# Reading a nanobody interface, mutation by mutation

Our target was the gamma-glutamylcyclotransferase AIG2-like domain-containing protein from Microbacterium.

Target sequence: MADSGENLVFSYGTLLDADVQRAVFGRALDGDDDVLVGYTIDYIDVPDPRVFELSGKSVHPIIRPTASPLDKVVGKVLTLTDEELEAGDDYELSMYRRASVTLASGRTAWVYISTPEGDLRDSAD

Starting nanobody, numbered sequentially along the chain: QLQLVESGGGLVQAGGSMRLSCAASRNVAAMVVGWHRQAPGKQRELVAKIYLSTTEYADSVKGRFTISRDNTKNTVYLQMNSLKVEDTAVYYCAALNLGTYRLYWGQGTQVTVSS

Folding the sequences together gives this model.
């Protein structure tokens, strides 16, 4: 079935890994370098020792809006078909929402927002 | 969300073999999947884990247990050979999403090794 859409998704994390992309999308993707201005990366403690046993990591990154033009997150824009976007949504699970952002390049892209309180940036667009 | 269902447990004689299955409701190919066990009166412990092509094992099961996956079936297996009475436990499947750091558990399957 022919793919019918192009969906821009800004990624700064595990979806940039080619092996992860093959596992999620069925192919590796070339991304375009870009920057999300007004956001920073925070590292959240992961207190559950069973998460540490599986991941080898005691912290994980999230992005947070700061409203400062000095704060930037460097990443890549992935161009996904509608089917691939659904796979990316399944990977991030339904508890996380896509938020629409404008990147430094001027491109409008989706970004996955994960917060401890749930995602308050869910777009009604 | 993600559901994990373990199966394949039961009663087995010491020295015997058993294969456990963990069926996932969604694609887990990009997740860390682990088998844990909890013996009576003990803490739950990691037995084996698999991430992409990498596997790791607890020292107590190395050489006897093998973790593997079939991504076309969203299923992870634990092959247990040369079973000992000490392997008696409820075995749990866990999956961790490294993008969100969410951890999912199954309900467990009982393995009982008789001497």

All the structures and binding outcomes we will discuss came from computation, and none from measurement.

## The CDR3 loop and its CDR2 neighbours

Let's begin with Y101W and Y104P, in the nanobody's CDR3. Tyr101 rested against the target's His60, and Tyr104 against its Leu93. Predicted binding was about the same, so the starting design remained our template. The larger tryptophan also reached target Val46, while proline made no steady contact; a gain may have offset a loss.

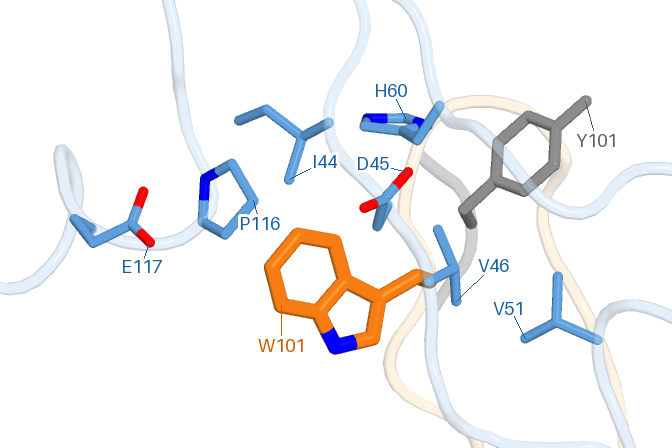
Y101W near target Val46 and His60, with the old side chain gray, the new one orange and target residues blue. The close-ups each come from a single predicted structure, whose polar contacts are dashed; the text counts only contacts that most of the models share.

Next came K49E with T100S. In CDR2, Lys49 hydrogen-bonded to the target backbone at Glu53 and Leu54, while Thr100 in CDR3 touched target Glu92 and Tyr96. This variant was predicted to bind worse and could not be placed reliably. Glutamate cannot donate lysine's hydrogen bonds and might be repelled by Glu53, though losing threonine's methyl could also have mattered.

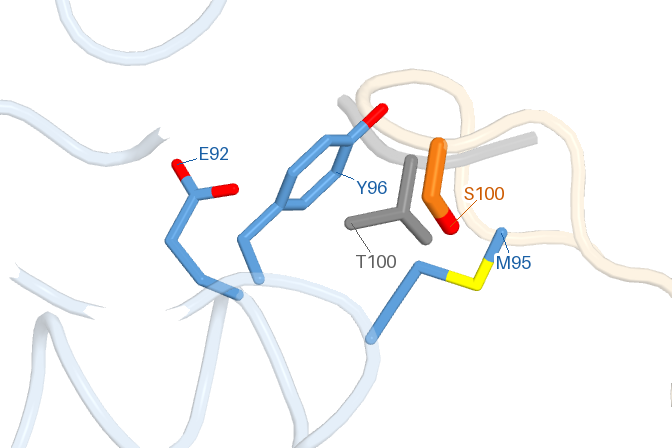
T100S beside target Glu92, Met95 and Tyr96.

Now consider L52D and G99D. Leu52 in CDR2 lay against target Asp19, and Gly99 in CDR3 grazed target Tyr91. The pair was expected to reduce affinity sharply, and no dependable pose emerged. Repulsion is a plausible cause, since both mutations put negative charge near acidic target residues, Asp19 and Glu92.

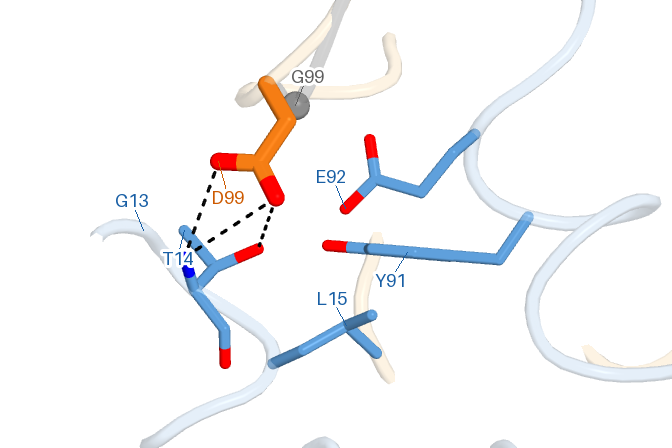
G99D near target Thr14, Tyr91 and Glu92.

Y101Q, on its own, replaced the ring that met target His60. Expected affinity hardly moved. Glutamine still reached His60, suggesting that this contact did not require an aromatic side chain.

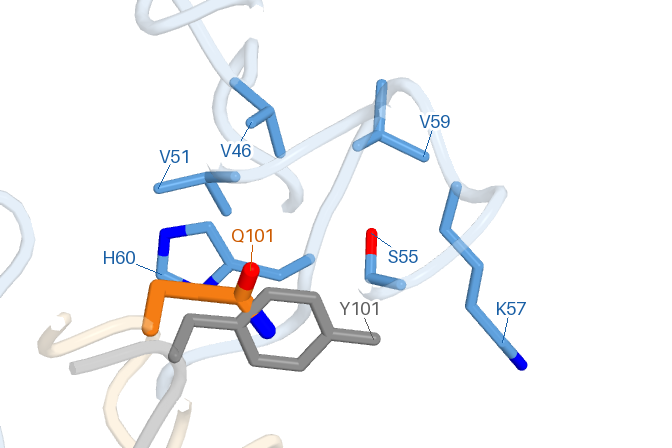
Y101Q among target Val46, Lys57 and His60.

K49I and Y101T then changed the lysine bonded to the target's Glu53 and Leu54, along with that same tyrosine. The variant was predicted to bind far worse, with no reliable placement. Because position 101 had tolerated other residues, suspicion fell on Ile49, whose side chain cannot hydrogen-bond, although neither mutation was tested alone.

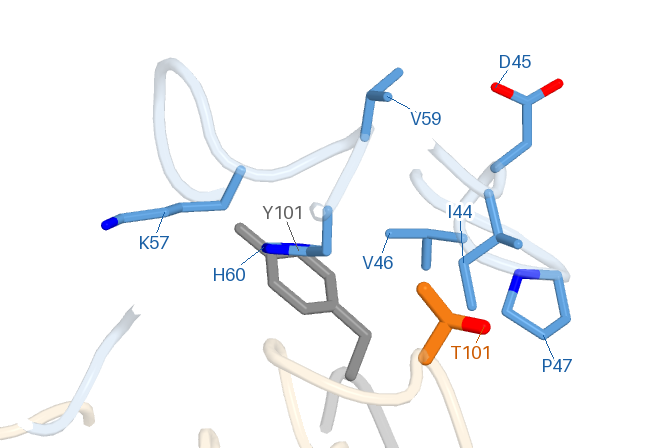
Y101T near target Val46, Val59 and His60.

What about V33M with N97S? Val33 in CDR1 had no steady partner, whereas Asn97 in CDR3 hydrogen-bonded to the backbone of target Tyr91. Predicted binding stayed level. Met33 made no lasting contact either, and Ser97 touched target Leu93 instead, so that hydrogen bond seemed dispensable with a small polar replacement.

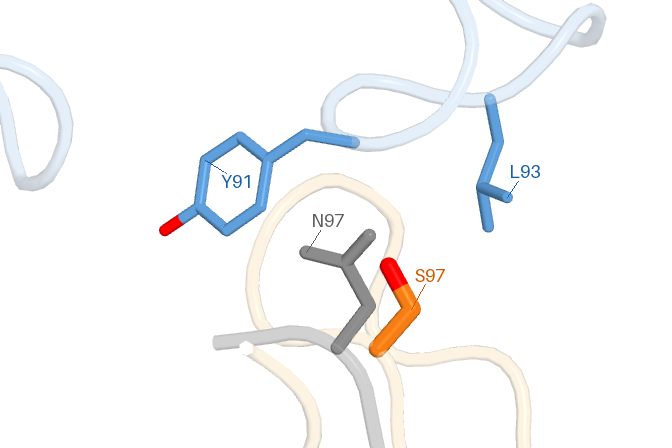
N97S beside target Tyr91 and Leu93.

## The target's helices at Val20 and Leu54

Still on the starting template, L52F changed the leucine lying against target Asp19. This variant was predicted to bind better and became the template. Phenylalanine kept Asp19 and extended to Val20 and Ala23 on the same helix, although the nanobody's Ala29 lost touch with Ala23. The broad ring probably covered more of this small nonpolar patch.

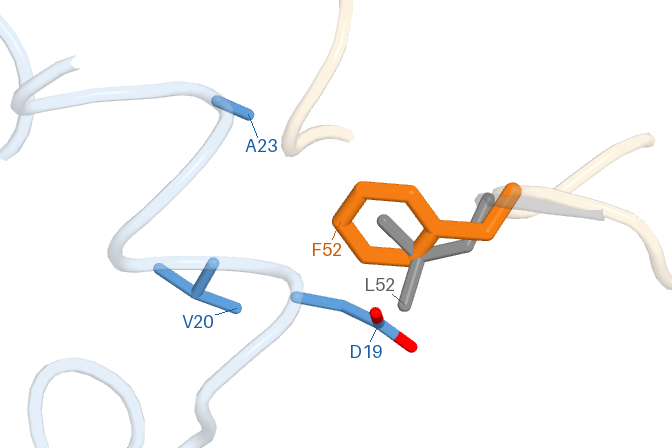
L52F against target Asp19, Val20 and Ala23.

R26A and Y104R altered a CDR1 and a CDR3 residue that both now touched target Leu93. Expected affinity was essentially unchanged, and the template stayed. Neither replacement held a steady contact, while the nanobody's Thr100 picked up target Met95. Those contacts with Leu93 apparently contributed little, or were compensated.

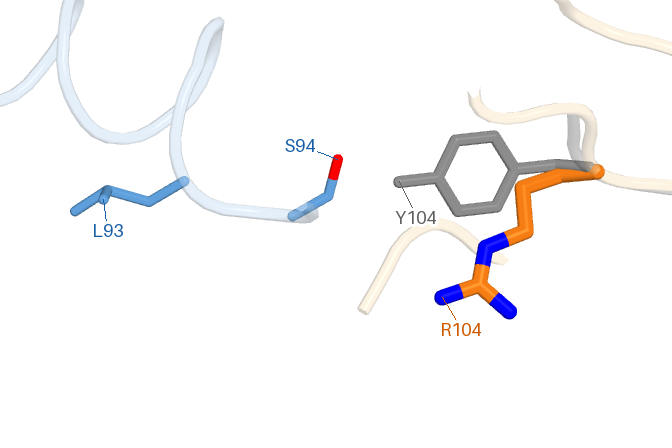
Y104R near target Leu93 and Ser94.

Within CDR1, M31F came together with V32Y. Met31 had only brushed target Leu93, and Val32 sat against target Leu54. The mutations were expected to enhance affinity, and both were carried forward. Tyr32 spanned target Leu54 and Ser55, Phe31 had no steady partner, and several CDR3 contacts shifted. Wider coverage of the helix may have helped, but we cannot divide the credit.

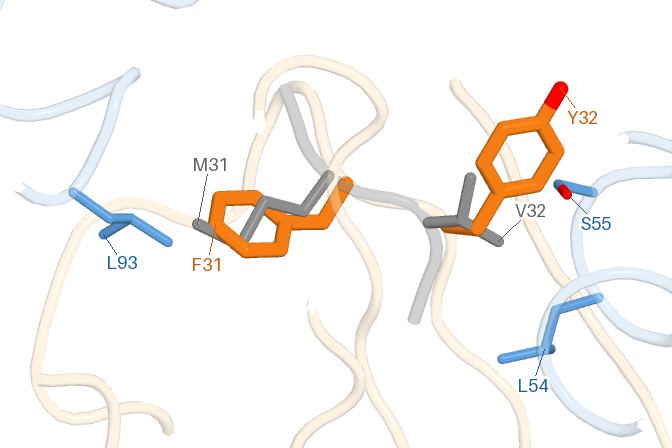
V32Y and M31F with target Leu54, Ser55 and Leu93.

From there, Y32I and Y101N exchanged two rings. Tyr32 covered target Leu54 and Ser55, while Tyr101 now met target Val46, Lys57, His60 and Pro61. The variant was predicted to bind about as well as the template, which was retained. Isoleucine kept both helix contacts, and asparagine kept only His60, so neither ring appeared essential.

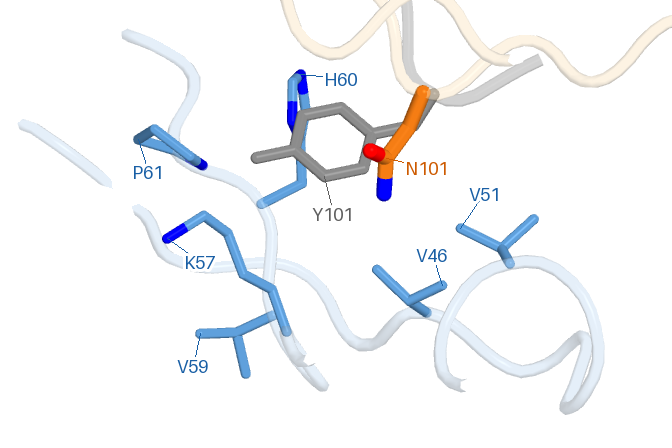
Y101N among target Val46, Lys57, His60 and Pro61.

G34E and G99R gave side chains to two glycines. Gly34 in CDR1 just reached target Leu54, and the backbone of Gly99 hydrogen-bonded to target Tyr96. Predicted binding became far worse, leaving no trustworthy pose to inspect. Either long, charged side chain might have crowded a space that suited glycine.

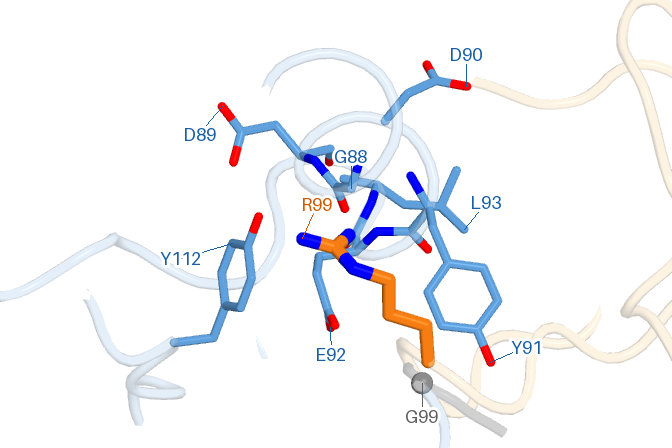
G99R, laid onto the earlier design's pose, near target Asp90, Tyr91 and Glu92.

Then came Y51W with N97Y. The nanobody's Tyr51 skimmed target Val20, and Asn97 both touched target Tyr91 and bonded to its backbone. These mutations were expected to reduce affinity greatly, and the complex could not be modelled with confidence. Added bulk at either position is a reasonable guess at the cause.

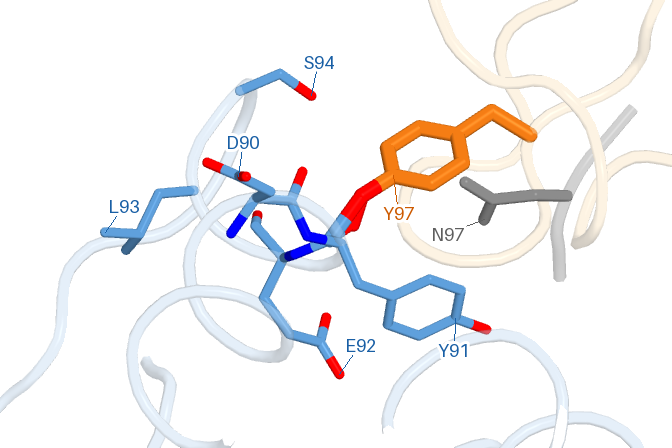
N97Y near target Tyr91, Glu92 and Leu93.

G34M changed only the glycine at the edge of target Leu54. It was predicted to bind far worse, again without a reliable pose. Since methionine is uncharged, this pointed to limited room at position 34, or a need for glycine's backbone freedom. Either would also fit the earlier glutamate variant.

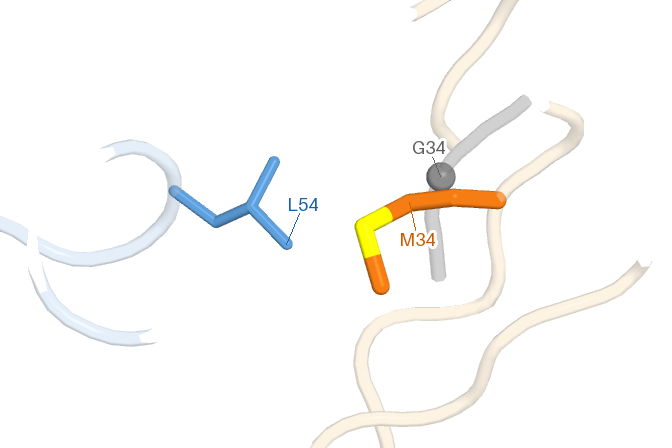
G34M beside target Leu54.

With N27S and L96S, we turn to an asparagine that bonded to the backbone of target Ala23 and a CDR3 leucine that nestled against target Val51 and Leu54. A large loss of affinity was predicted. Ser27 had no steady contact, and Ser96 scarcely reached the leucine's partners. Lost hydrophobic packing seemed the likelier cause, because the Asn27 bond had vanished in earlier variants with little consequence.

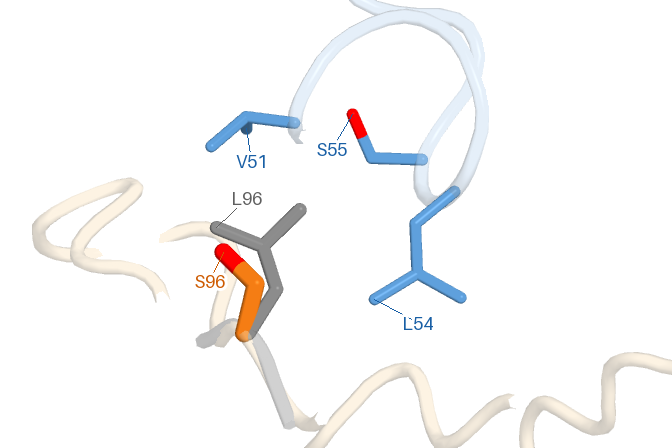
L96S facing target Val51, Leu54 and Ser55.

## Around the target's Tyr91 and His60

The next variant combined R26K and G99S. In this template, Arg26 formed a salt bridge with target Asp90, and Gly99 had its backbone bond to target Tyr96. The variant was predicted to bind better and took over as template. Lys26 traded the salt bridge for contact with target Leu93. Ser99 kept the Tyr96 bond, touched target Tyr91, and added hydrogen bonds to target Glu92 and, through its backbone, His60. A small hydroxyl plausibly suited this polar site better than aspartate or arginine had, though the lysine may have contributed.

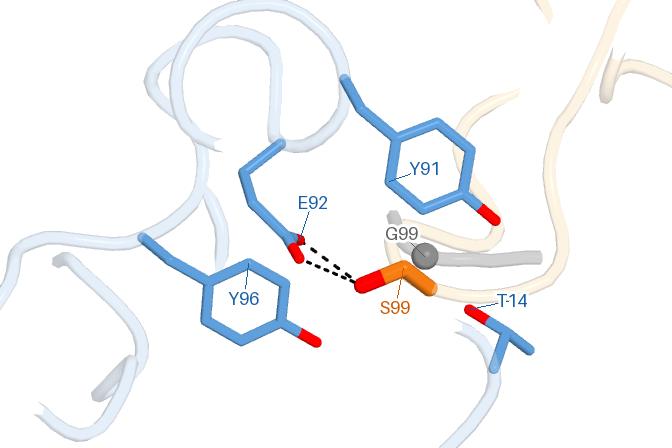
G99S among target Thr14, Tyr91, Glu92 and Tyr96.

N97L swapped the asparagine bonded to target Tyr91 for a nonpolar residue of similar size. This single mutation was expected to reduce affinity steeply. Leucine touched target Tyr91 and Leu93 but made no hydrogen bond, and the nanobody's Ser99 lost its bonds to His60 and Glu92. Since serine had been tolerated at 97 earlier, disturbance of the loop seemed a better explanation than one missing bond.

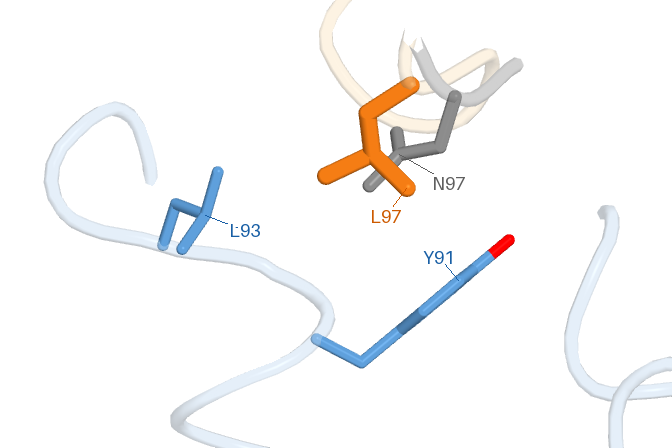
N97L beside target Tyr91 and Leu93.

Y101N then returned by itself. Tyr101 by now contacted target Val46, Lys57, Val59, His60 and Pro61, and bonded to the Val59 backbone. Predicted binding barely changed, and the template stood. Asparagine touched only His60, forming a hydrogen bond with it. That bond may have compensated, or the tyrosine's broad footprint was worth less than it looked.

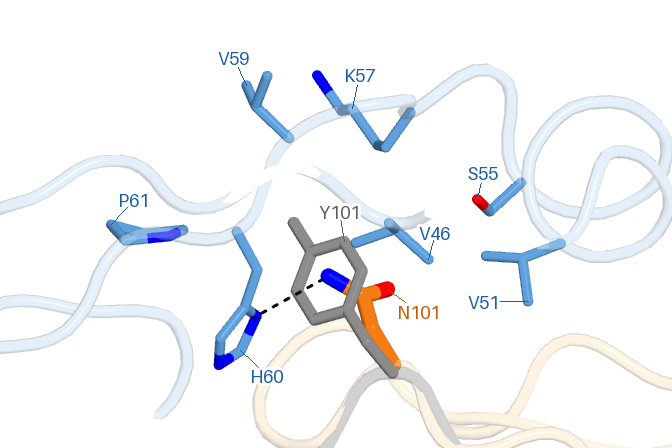
Y101N near target Val59, His60 and Pro61.

F52N and L98T replaced the ring covering target Asp19, Val20 and Ala23, and the leucine leaning on target Lys57. This variant was predicted to bind much worse. Asn52 retained only Asp19; Thr98 hydrogen-bonded to target Tyr91, but several neighbouring CDR3 contacts disappeared. Uncovering the nonpolar patch would fit what L52F taught us, though the loop changes could share the blame.

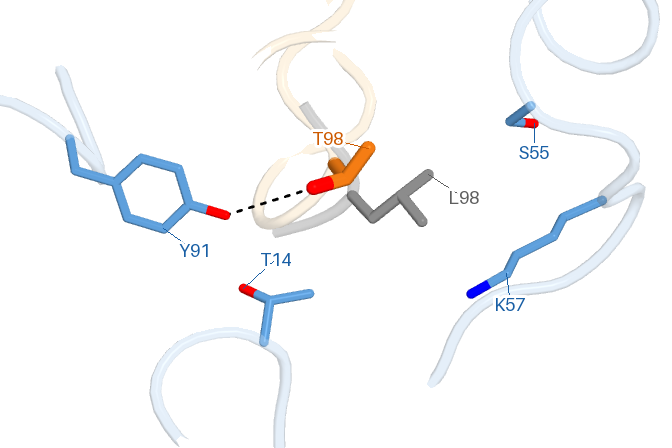
L98T among target Thr14, Ser55, Lys57 and Tyr91.

## The interface as a whole

The best design carried L52F, M31F, V32Y, R26K and G99S. It was predicted to bind far better than the starting nanobody, with a confidently modelled interface.

Final sequence: QLQLVESGGGLVQAGGSMRLSCAASKNVAAFYVGWHRQAPGKQRELVAKIYFSTTEYADSVKGRFTISRDNTKNTVYLQMNSLKVEDTAVYYCAALNLSTYRLYWGQGTQVTVSS

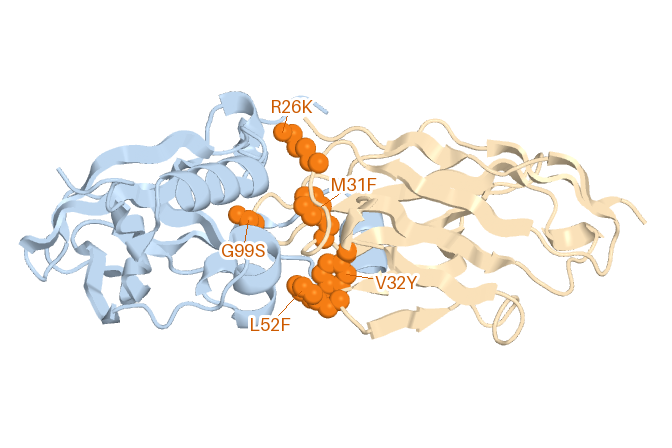
The final complex, with the target pale blue, the nanobody pale orange and side chains that differ from the start as orange spheres.

So what did this target want from a binder? Along its helices, the predictions favoured hydrophobic cover: an aromatic ring at nanobody position 52 over target Val20 and Ala23, leucine at 96 against target Val51 and Leu54, and tyrosine or isoleucine at 32 beside target Leu54 and Ser55. They also favoured lysine at 49, bonding to the target backbone, and small polar residues at 97 and 99 near target Tyr91 and Glu92. Nanobody positions 26, 101 and 104 appeared more forgiving.

The predictions argued most directly against a long side chain in place of the nanobody's Gly34 and against leucine at 97. From paired mutations, and so less certainly, they also discouraged replacing Lys49, putting charge at 99, adding bulk at 51 and 97, or trading the hydrophobic residues at 52, 96 and 98 for small polar ones.